Nanobody substitutions against a host attachment protein from Oxalobacteraceae

The starting design is a 121-residue nanobody (VHH) that the calculation cannot place reliably on its target, a host attachment protein from Oxalobacteraceae, or possibly one domain of it. All structures and effects on binding described here come from computation, not experiment.

Target sequence: MTTTWIVSADAGRARIFAESDPKQPYIEVEDMVSANARLRDADINTDRIGATAAGQSIHSTGGATPNKQYQPAQTPEQHDAEFFARDICNFLLKAWQEQRFQKLELVAEPKFLGVLRGQLDNQLKPLVDLELNKDYSHCNAHQLREQLQAQKTKF

Starting nanobody: QVQLVETGGGLVQPGGSLRLSCTASGYPFVYYRMNWVRQAPGKGLEWLSGILGLDGSPYYVDSVKGRFTISRDNAKNTLYLQMNSLQPDDTAVYFCARGPIKGIGSDDIYWGQGTQVTVSS

Co-folded model of the target and the binder:
């Protein structure tokens, strides 16, 4: 048996599933969340809760410093996505060296799919069988199998 | 019912050119990596080139780089191999293949019937 790993990702989250027997459910082997995506969610929630408690939507939390990251729209988000993609690809390389899979399917949000491919080690690139530019990172194993089956039969 | 049908083989003189085609059906061609593989007389299978579906990035073994060009037309479900500067040692049966071809012979690889290319004076 050939074990296929399916990476389902966007710039904020990656879920990785294993399929060894096509008749069996996918097994989720990893769930990764970008550190920067987690930080942004916490900042937003903290600011709103803090503003409500203080009553002063002081929005000052962002004020002094973060404003510059907001202006050059692509640069900070590009760096964040590249770091996350690198983490995913390093995990995949280590797992492949441990012989945990022999085939890859990449399923990712369109922009992030390109970033992932750019970070993928040259030894892993021959293992990629399928690329699908869809963001299914919110799907569990069962939902993902249904979405992939629908896409694989649409021709 | 994945089907791959190669065409375009034939006899050509050394230094000549040939273009192989592979028509694919039975699956959503655009999403899958496609490859060219050859088998010379009395030899094992040799992977030559691959191309990813969405990005279309080509990959080549060193021995054919610069002489062979892989391409695909996703609208026609067709894979191509343009072969230039052919030499007698390029004589082989050429196969179109779908799948990740590291360790040729996996059950996960779908093959065409092959097309003969003969380079001879």
């Amino acid at each position: 048996m050939t074990t296929t790993w399916i990476v389902s990702a966007d710039a904020g989250r990656a879920r990785i599933f294993a399929e060894s027997d096509p008749k069996q459910p996918y097994i989720e082997v990893e769930d990764m969340v970008s550190a920067n995506a987690r930080l942004r969610d916490a900042d937003i929630n903290t600011d709103r809760i803090g503003a409500t408690a203080a009553g002063q939507s002081i929005h000052s939390t962002g004020g002094a410093t973060p404003n510059k990251q907001y202006q050059p729209a692509q640069t900070p988000e590009q760096h964040d996505a590249e770091f996350f993609a690198r983490d995913i690809c390093n995990f995949l390389l280590k797992a492949w060296q441990e012989q945990r899979f022999q085939k890859l399917e990449l399923v990712a949000e369109p922009k992030f799919l390109g970033v992932l491919r750019g970070q993928l080690d040259n030894q892993l690139k021959p293992l990629v069988d399928l690329e699908l530019n869809k963001d299914y990172s919110h799907c569990n194993a069962h939902q993902l199998r249904e979405q992939l089956q629908a896409q694989k039969t649409k021709f | 019912q994945v089907q791959l049908v190669e065409t375009g083989g034939g006899l050509v003189q050394p230094g000549g050119s040939l273009r192989l085609s592979c028509t694919a059906s039975g699956y959503p061609f655009v999403y899958y990596r496609m490859n060219w593989v050859r088998q010379a007389p009395g030899k094992g299978l040799e992977w030559l080139s691959g191309i990813l579906g969405l990005d279309g990035s080509p990959y080549y073994v060193d021995s054919v780089k610069g002489r062979f060009t892989i391409s695909r037309d996703n609208a026609k479900n067709t894979l191509y191999l343009q072969m230039n500067s052919l030499q007698p040692d390029d004589t082989a049966v050429y196969f179109c293949a779908r799948g990740p071809i590291k360790g040729i012979g996996s059950d996960d690889i779908y093959w065409g019937q092959g097309t003969q290319v003969t380079v001879s004076s």

Residues are numbered sequentially along each chain, not by an antibody scheme. Every substitution is in the nanobody, and each design is compared with the baseline, meaning the best design so far.

The first design changes tyrosine 32 to histidine in CDR1, where the tyrosine has no assignable contacts. It is inferior by the score. The nanobody remains unplaced with this smaller, more polar ring, so no contact explains the decline.

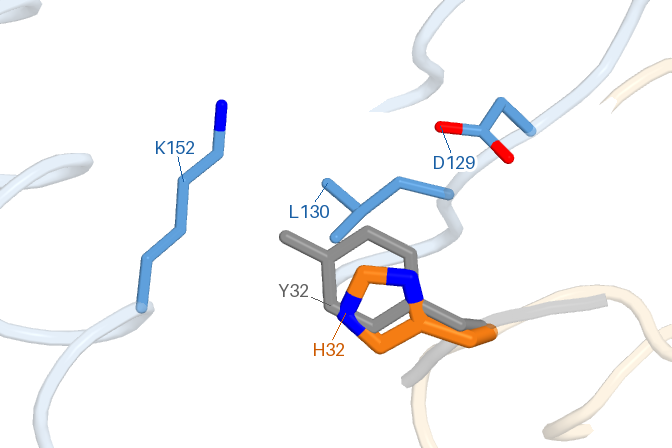
Tyrosine 32 to histidine, with the old side chain in gray, the new one in orange, and target Asp129, Leu130 and Lys152 in blue. Here and below, any dashes link polar atoms that lie close in one sampled model; the description keeps to bonds found in a majority of the models.

Also in CDR1, proline 28 to glycine replaces a residue whose partners are likewise unknown. The calculation disfavors it, and no clear binding mode emerges. Trading a rigid backbone for a flexible one may loosen the loop.

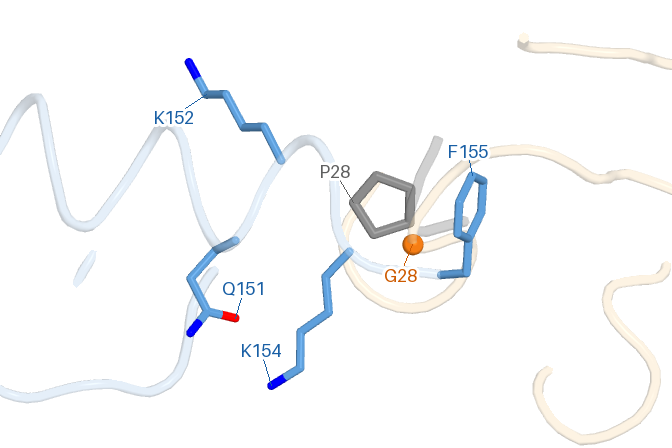
Proline 28 to glycine, with target Gln151, Lys152, Lys154 and Phe155.

The next design spans all three loops: tyrosine 32 to histidine, leucine 52 to threonine in CDR2, and proline 100 to isoleucine in CDR3. None of the old residues has a defined contact. The set is predicted to be harmful. Placement stays uncertain, and the effects at 52 and 100 cannot be separated from that of the histidine.

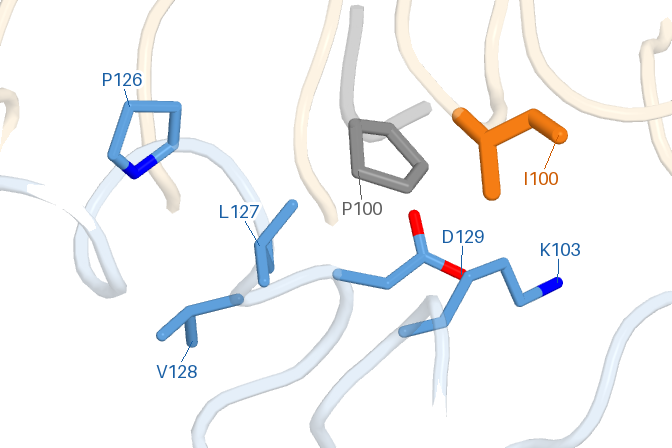
Proline 100 to isoleucine, with target Lys103 and Pro126 through Asp129.

On the same unplaced baseline, glycine 26 to threonine in CDR1 joins tyrosine 59 to tryptophan in CDR2 and proline 100 to lysine. The modelled interaction gets weaker. The design adds bulk and a positive charge, but offers no dependable interface in which to judge either.

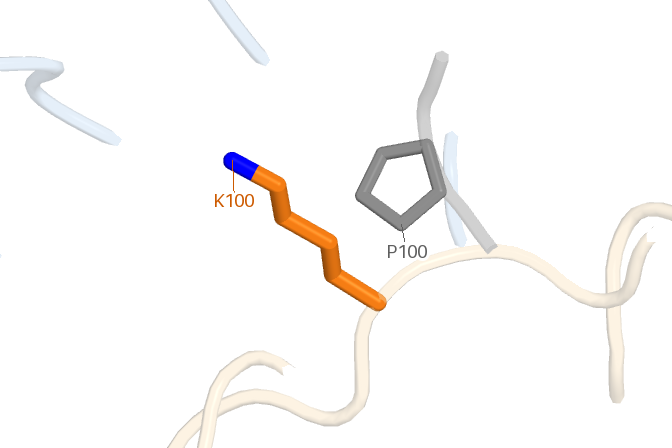
Proline 100 to lysine, with the old binder laid onto the new pose and no target residue close enough to draw.

Tyrosine 31 to glycine removes a CDR1 side chain that has no established partner. This design ranks below the baseline and also lacks a settled position. Lost nonpolar surface or added flexibility could be responsible.

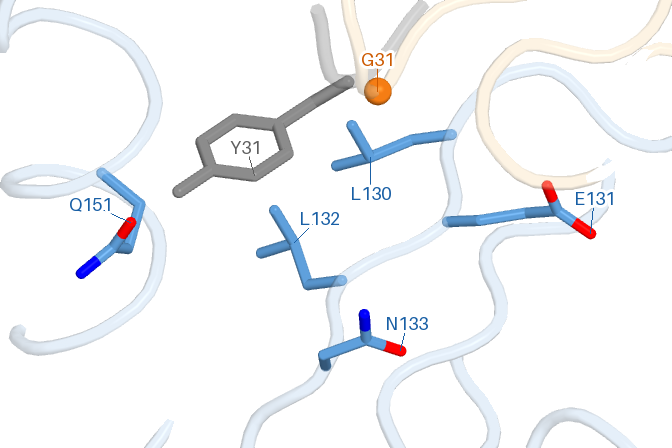
Tyrosine 31 to glycine, with target Leu130 through Asn133 and Gln151.

Proline 28 to methionine puts a long, flexible side chain in place of the ring, whose contacts are still undefined. It is disfavored, and the docking remains unresolved. Since both glycine and methionine fall short, proline's shape or backbone restraint may be what counts.

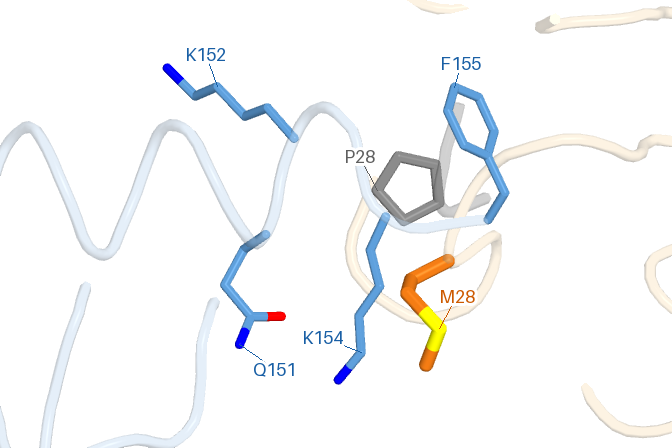
Proline 28 to methionine, with target Gln151, Lys152, Lys154 and Phe155.

Another design combines tyrosine 32 to lysine with leucine 52 to asparagine and leucine 54 to isoleucine in CDR2, again with no prior contacts to go on. By the score it is inferior. Two positions become more polar, but without a trustworthy complex the cause stays open.

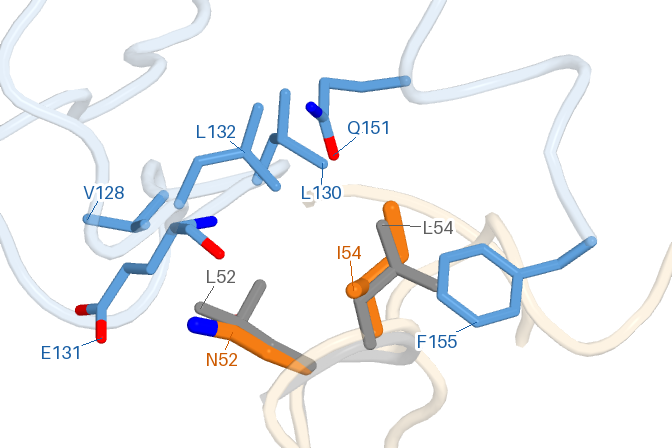
Leucine 54 to isoleucine and leucine 52 to asparagine, with the old binder laid onto the new pose near target residues including Val128, Glu131 and Leu132.

Aspartate 55 to glutamate lengthens a CDR2 side chain of unknown contacts by one methylene and keeps its charge. The substitution is predicted to be helpful, and this design becomes the baseline. The nanobody now takes a defined position, with Glu55 just grazing target Arg117. Longer reach toward a positive charge is a plausible reason, although so light a contact hardly explains the whole change.

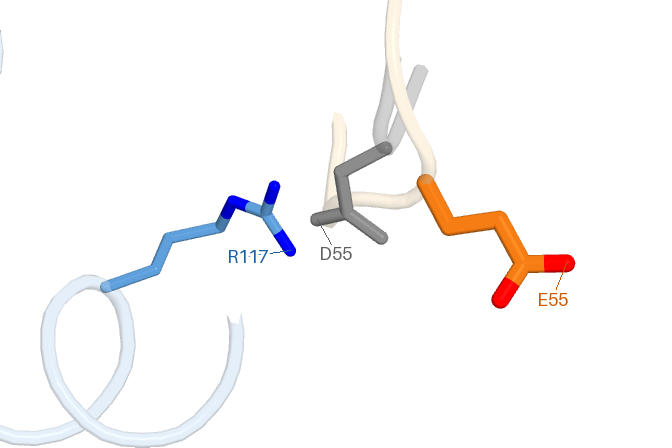
Aspartate 55 to glutamate, with target Arg117.

With Glu55 carried forward, the next design makes glycine 26 to tyrosine, arginine 33 to leucine and leucine 54 to histidine. In the baseline, Gly26 brushes target Phe155, and Leu54 rests against target Glu131, Leu132 and Asn133. Arg33, in CDR1, hydrogen-bonds to the backbone of target Val128 and lies against Asp129, with which it shares a backbone-to-backbone hydrogen bond. The modelled interaction gets much weaker, and the defined placement is lost. Leucine cannot supply arginine's charge or side-chain hydrogen bonds, which may matter, but any of the three substitutions could contribute.

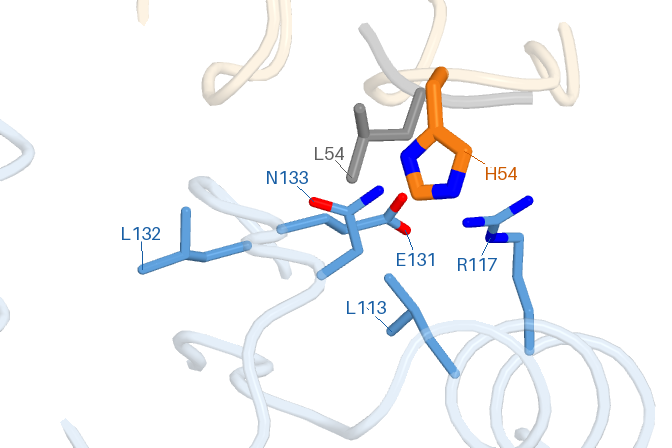
Leucine 54 to histidine, with target Leu113, Arg117 and Glu131 through Asn133.

Tyrosine 32 to histidine now returns on a baseline where the tyrosine sits against target Leu130. The calculation again disfavors it, and the nanobody can no longer be positioned reliably. Histidine is probably a poorer partner for leucine than the larger, more hydrophobic tyrosine ring.

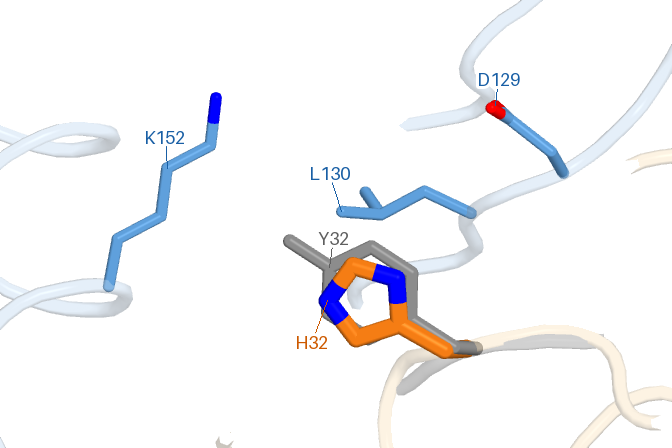
Tyrosine 32 to histidine, with target Asp129, Leu130 and Lys152.

The following design makes tyrosine 32 to tryptophan, leucine 52 to lysine and leucine 54 to tyrosine. Tyr32 contacts target Leu130, Leu52 meets target Val128 and Glu131, and Leu54 covers target Glu131 through Asn133. The result is far inferior by the score, with no dependable new contacts. Larger side chains may crowd this stretch of the target, though none can be blamed individually.

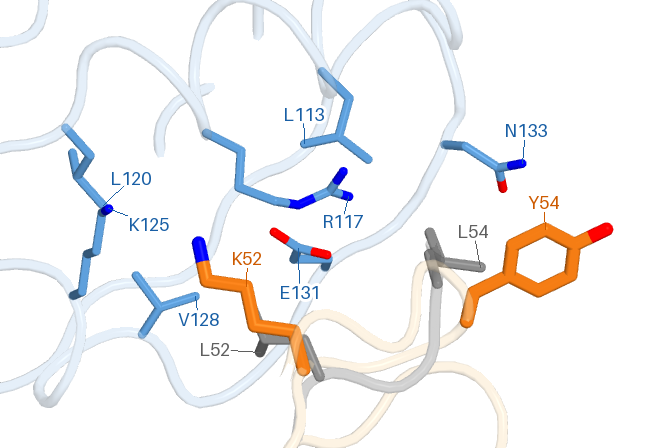
Leucine 52 to lysine and leucine 54 to tyrosine, with the variant laid onto the earlier pose near target residues including Arg117, Val128, Glu131 and Asn133.

Leucine 52 to threonine, this time alone, alters the residue lying against target Val128 and Glu131. The calculation favors it, and Thr52 joins Glu55 in the baseline. Threonine only skims Glu131, and nanobody Leu54 loses its contact with target Leu132, so the contacts do not account for the gain. A compact side chain with a hydroxyl may simply sit more comfortably beside the charged glutamate.

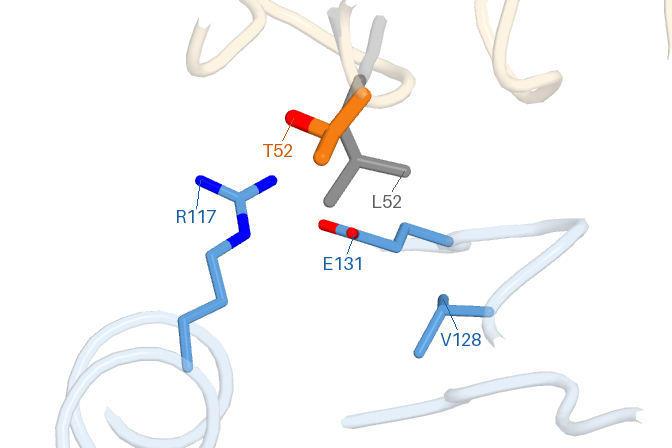
Leucine 52 to threonine, with target Arg117, Val128 and Glu131.

Glutamate 55 to aspartate restores the shorter acid at a position that has no persistent target contact in this baseline. It is predicted to be very harmful, and the placement becomes uncertain again. The baseline contacts do not explain this, but both comparisons at 55 favor glutamate, perhaps because it brings its charge nearer to target Arg117.

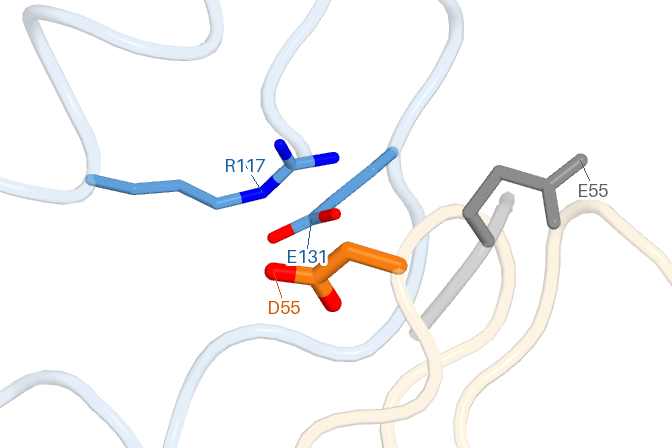
Glutamate 55 to aspartate, with target Arg117 and Glu131.

Next come glycine 26 to tryptophan, proline 28 to aspartate and proline 100 to glutamine. Gly26 lightly touches target Phe155, Pro28 nestles against target Lys152 and Phe155, and Pro100 meets target Lys103 and Asp129. The design is strongly disfavored and has no clear binding mode. A cost from replacing Pro28 would fit the earlier single substitutions there, but the other two changes may share the blame.

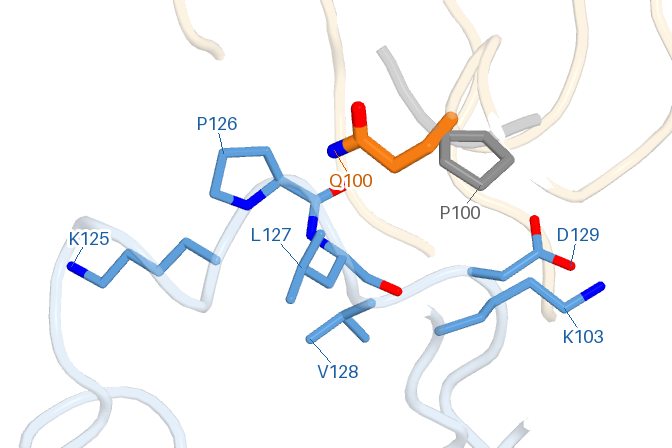
Proline 100 to glutamine, with the variant laid onto the earlier pose near target Lys103 and Lys125 through Asp129.

Another combination is tyrosine 31 to glycine, threonine 52 to serine and serine 57 to aspartate. Tyr31 lies across target Leu130 and Leu132, hydrogen-bonds to Gln151, and pairs its backbone with that of Glu131. Thr52 skims that same glutamate, while Ser57 in CDR2 has no regular partner. The modelled interaction weakens greatly.

Gly31 keeps the backbone hydrogen bond but loses the side-chain contacts. Ser52 still brushes target Glu131, and Asp57 grazes target Arg117. Nanobody Leu54 and Glu55 even gain packing against target Leu132 and Arg117, respectively. The missing side chain at 31 is the likeliest cause, since that substitution is also unfavorable alone in the starting design.

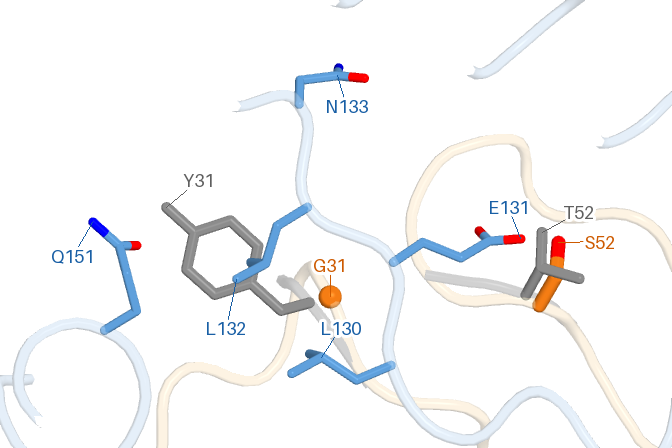
Tyrosine 31 to glycine and threonine 52 to serine, with target Leu130 through Asn133 and Gln151.

The next design makes tyrosine 31 to leucine, proline 100 to tryptophan and glycine 105 to proline. Tyr31 contacts target Leu130, Glu131, Leu132 and Gln151, Pro100 rests on target Lys103 and Asp129, and Gly105 in CDR3 has no lasting contact. This design is far superior by the score, and all three substitutions are kept.

Leu31 preserves the backbone bond to target Glu131 and fits against Leu130, Leu132 and Gln151, suggesting that an aliphatic side chain suits this largely nonpolar patch. Trp100 makes no consistent target contact, and Pro105 only just reaches target Thr2. Nearby, however, nanobody Ile101 gains packing against target Lys103 and Leu127, and Ile104 against target Thr2, while Arg33 gives up a hydrogen bond to the backbone of target Lys125. CDR3 may be reshaped so that its isoleucines engage, but no single substitution can take the credit.

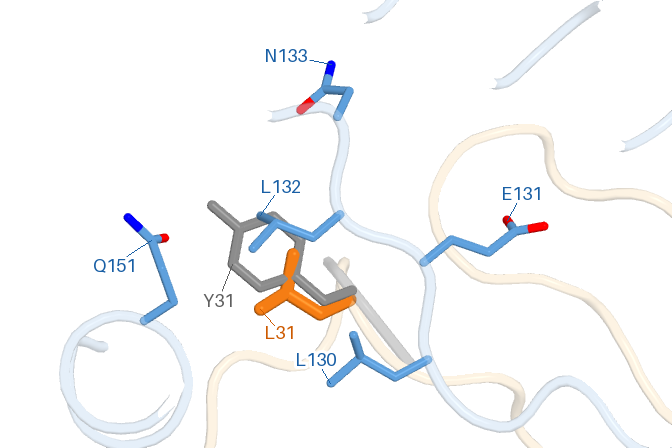
Tyrosine 31 to leucine, with target Leu130 through Asn133 and Gln151.

That design is the best overall and ranks far above the start, with a confidently predicted interface. It differs from the start by carrying Leu31, Thr52, Glu55, Trp100 and Pro105.

Final nanobody: QVQLVETGGGLVQPGGSLRLSCTASGYPFVLYRMNWVRQAPGKGLEWLSGITGLEGSPYYVDSVKGRFTISRDNAKNTLYLQMNSLQPDDTAVYFCARGWIKGIPSDDIYWGQGTQVTVSS

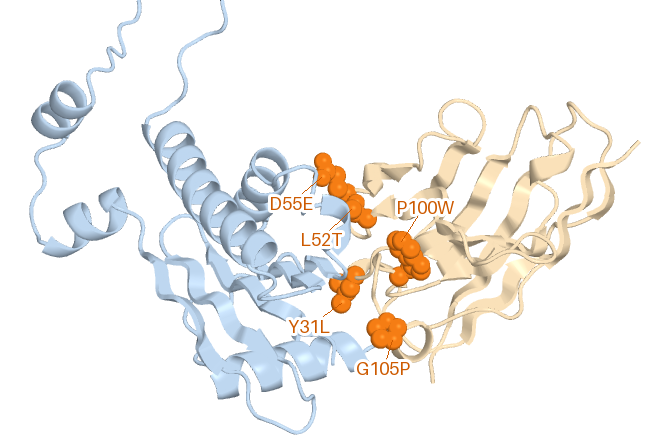
The whole final complex, with the target in pale blue, the nanobody in pale orange, and side chains that differ from the start as orange spheres.

For this target, the predictions favor a binder that lays CDR1 along the strand from Leu130 to Leu132 and the loop just before it. Nanobody residues 31 and 33 make backbone hydrogen bonds to target Glu131 and Asp129, and side chains pack around that pairing. Position 31 calls for nonpolar bulk such as leucine over the two target leucines, position 32 for tyrosine against Leu130, and position 28 for proline against Lys152 and Phe155. Arg33 also hydrogen-bonds to the backbones of target Pro126 and Val128, although it is never varied alone.

In CDR2, the favored residues are a compact threonine at 52, leucine at 54 against target Glu131 through Asn133, and glutamate at 55, which forms a salt bridge with target Arg117 in the final model. Nanobody Tyr59 rests on target Lys125. CDR3 extends the interface with Ile101 against target Lys103 and Leu127, and with Ile104 and a hydrogen-bonding Asp108 at target Thr2. Trp100 and Pro105 are supported only together with Leu31.

The predictions argue most directly against aspartate at 55, glycine at 31, histidine at 32, and glycine or methionine at 28. Larger residues at 26 and aromatic rings at 54 also warrant caution, though that evidence comes only from combined substitutions.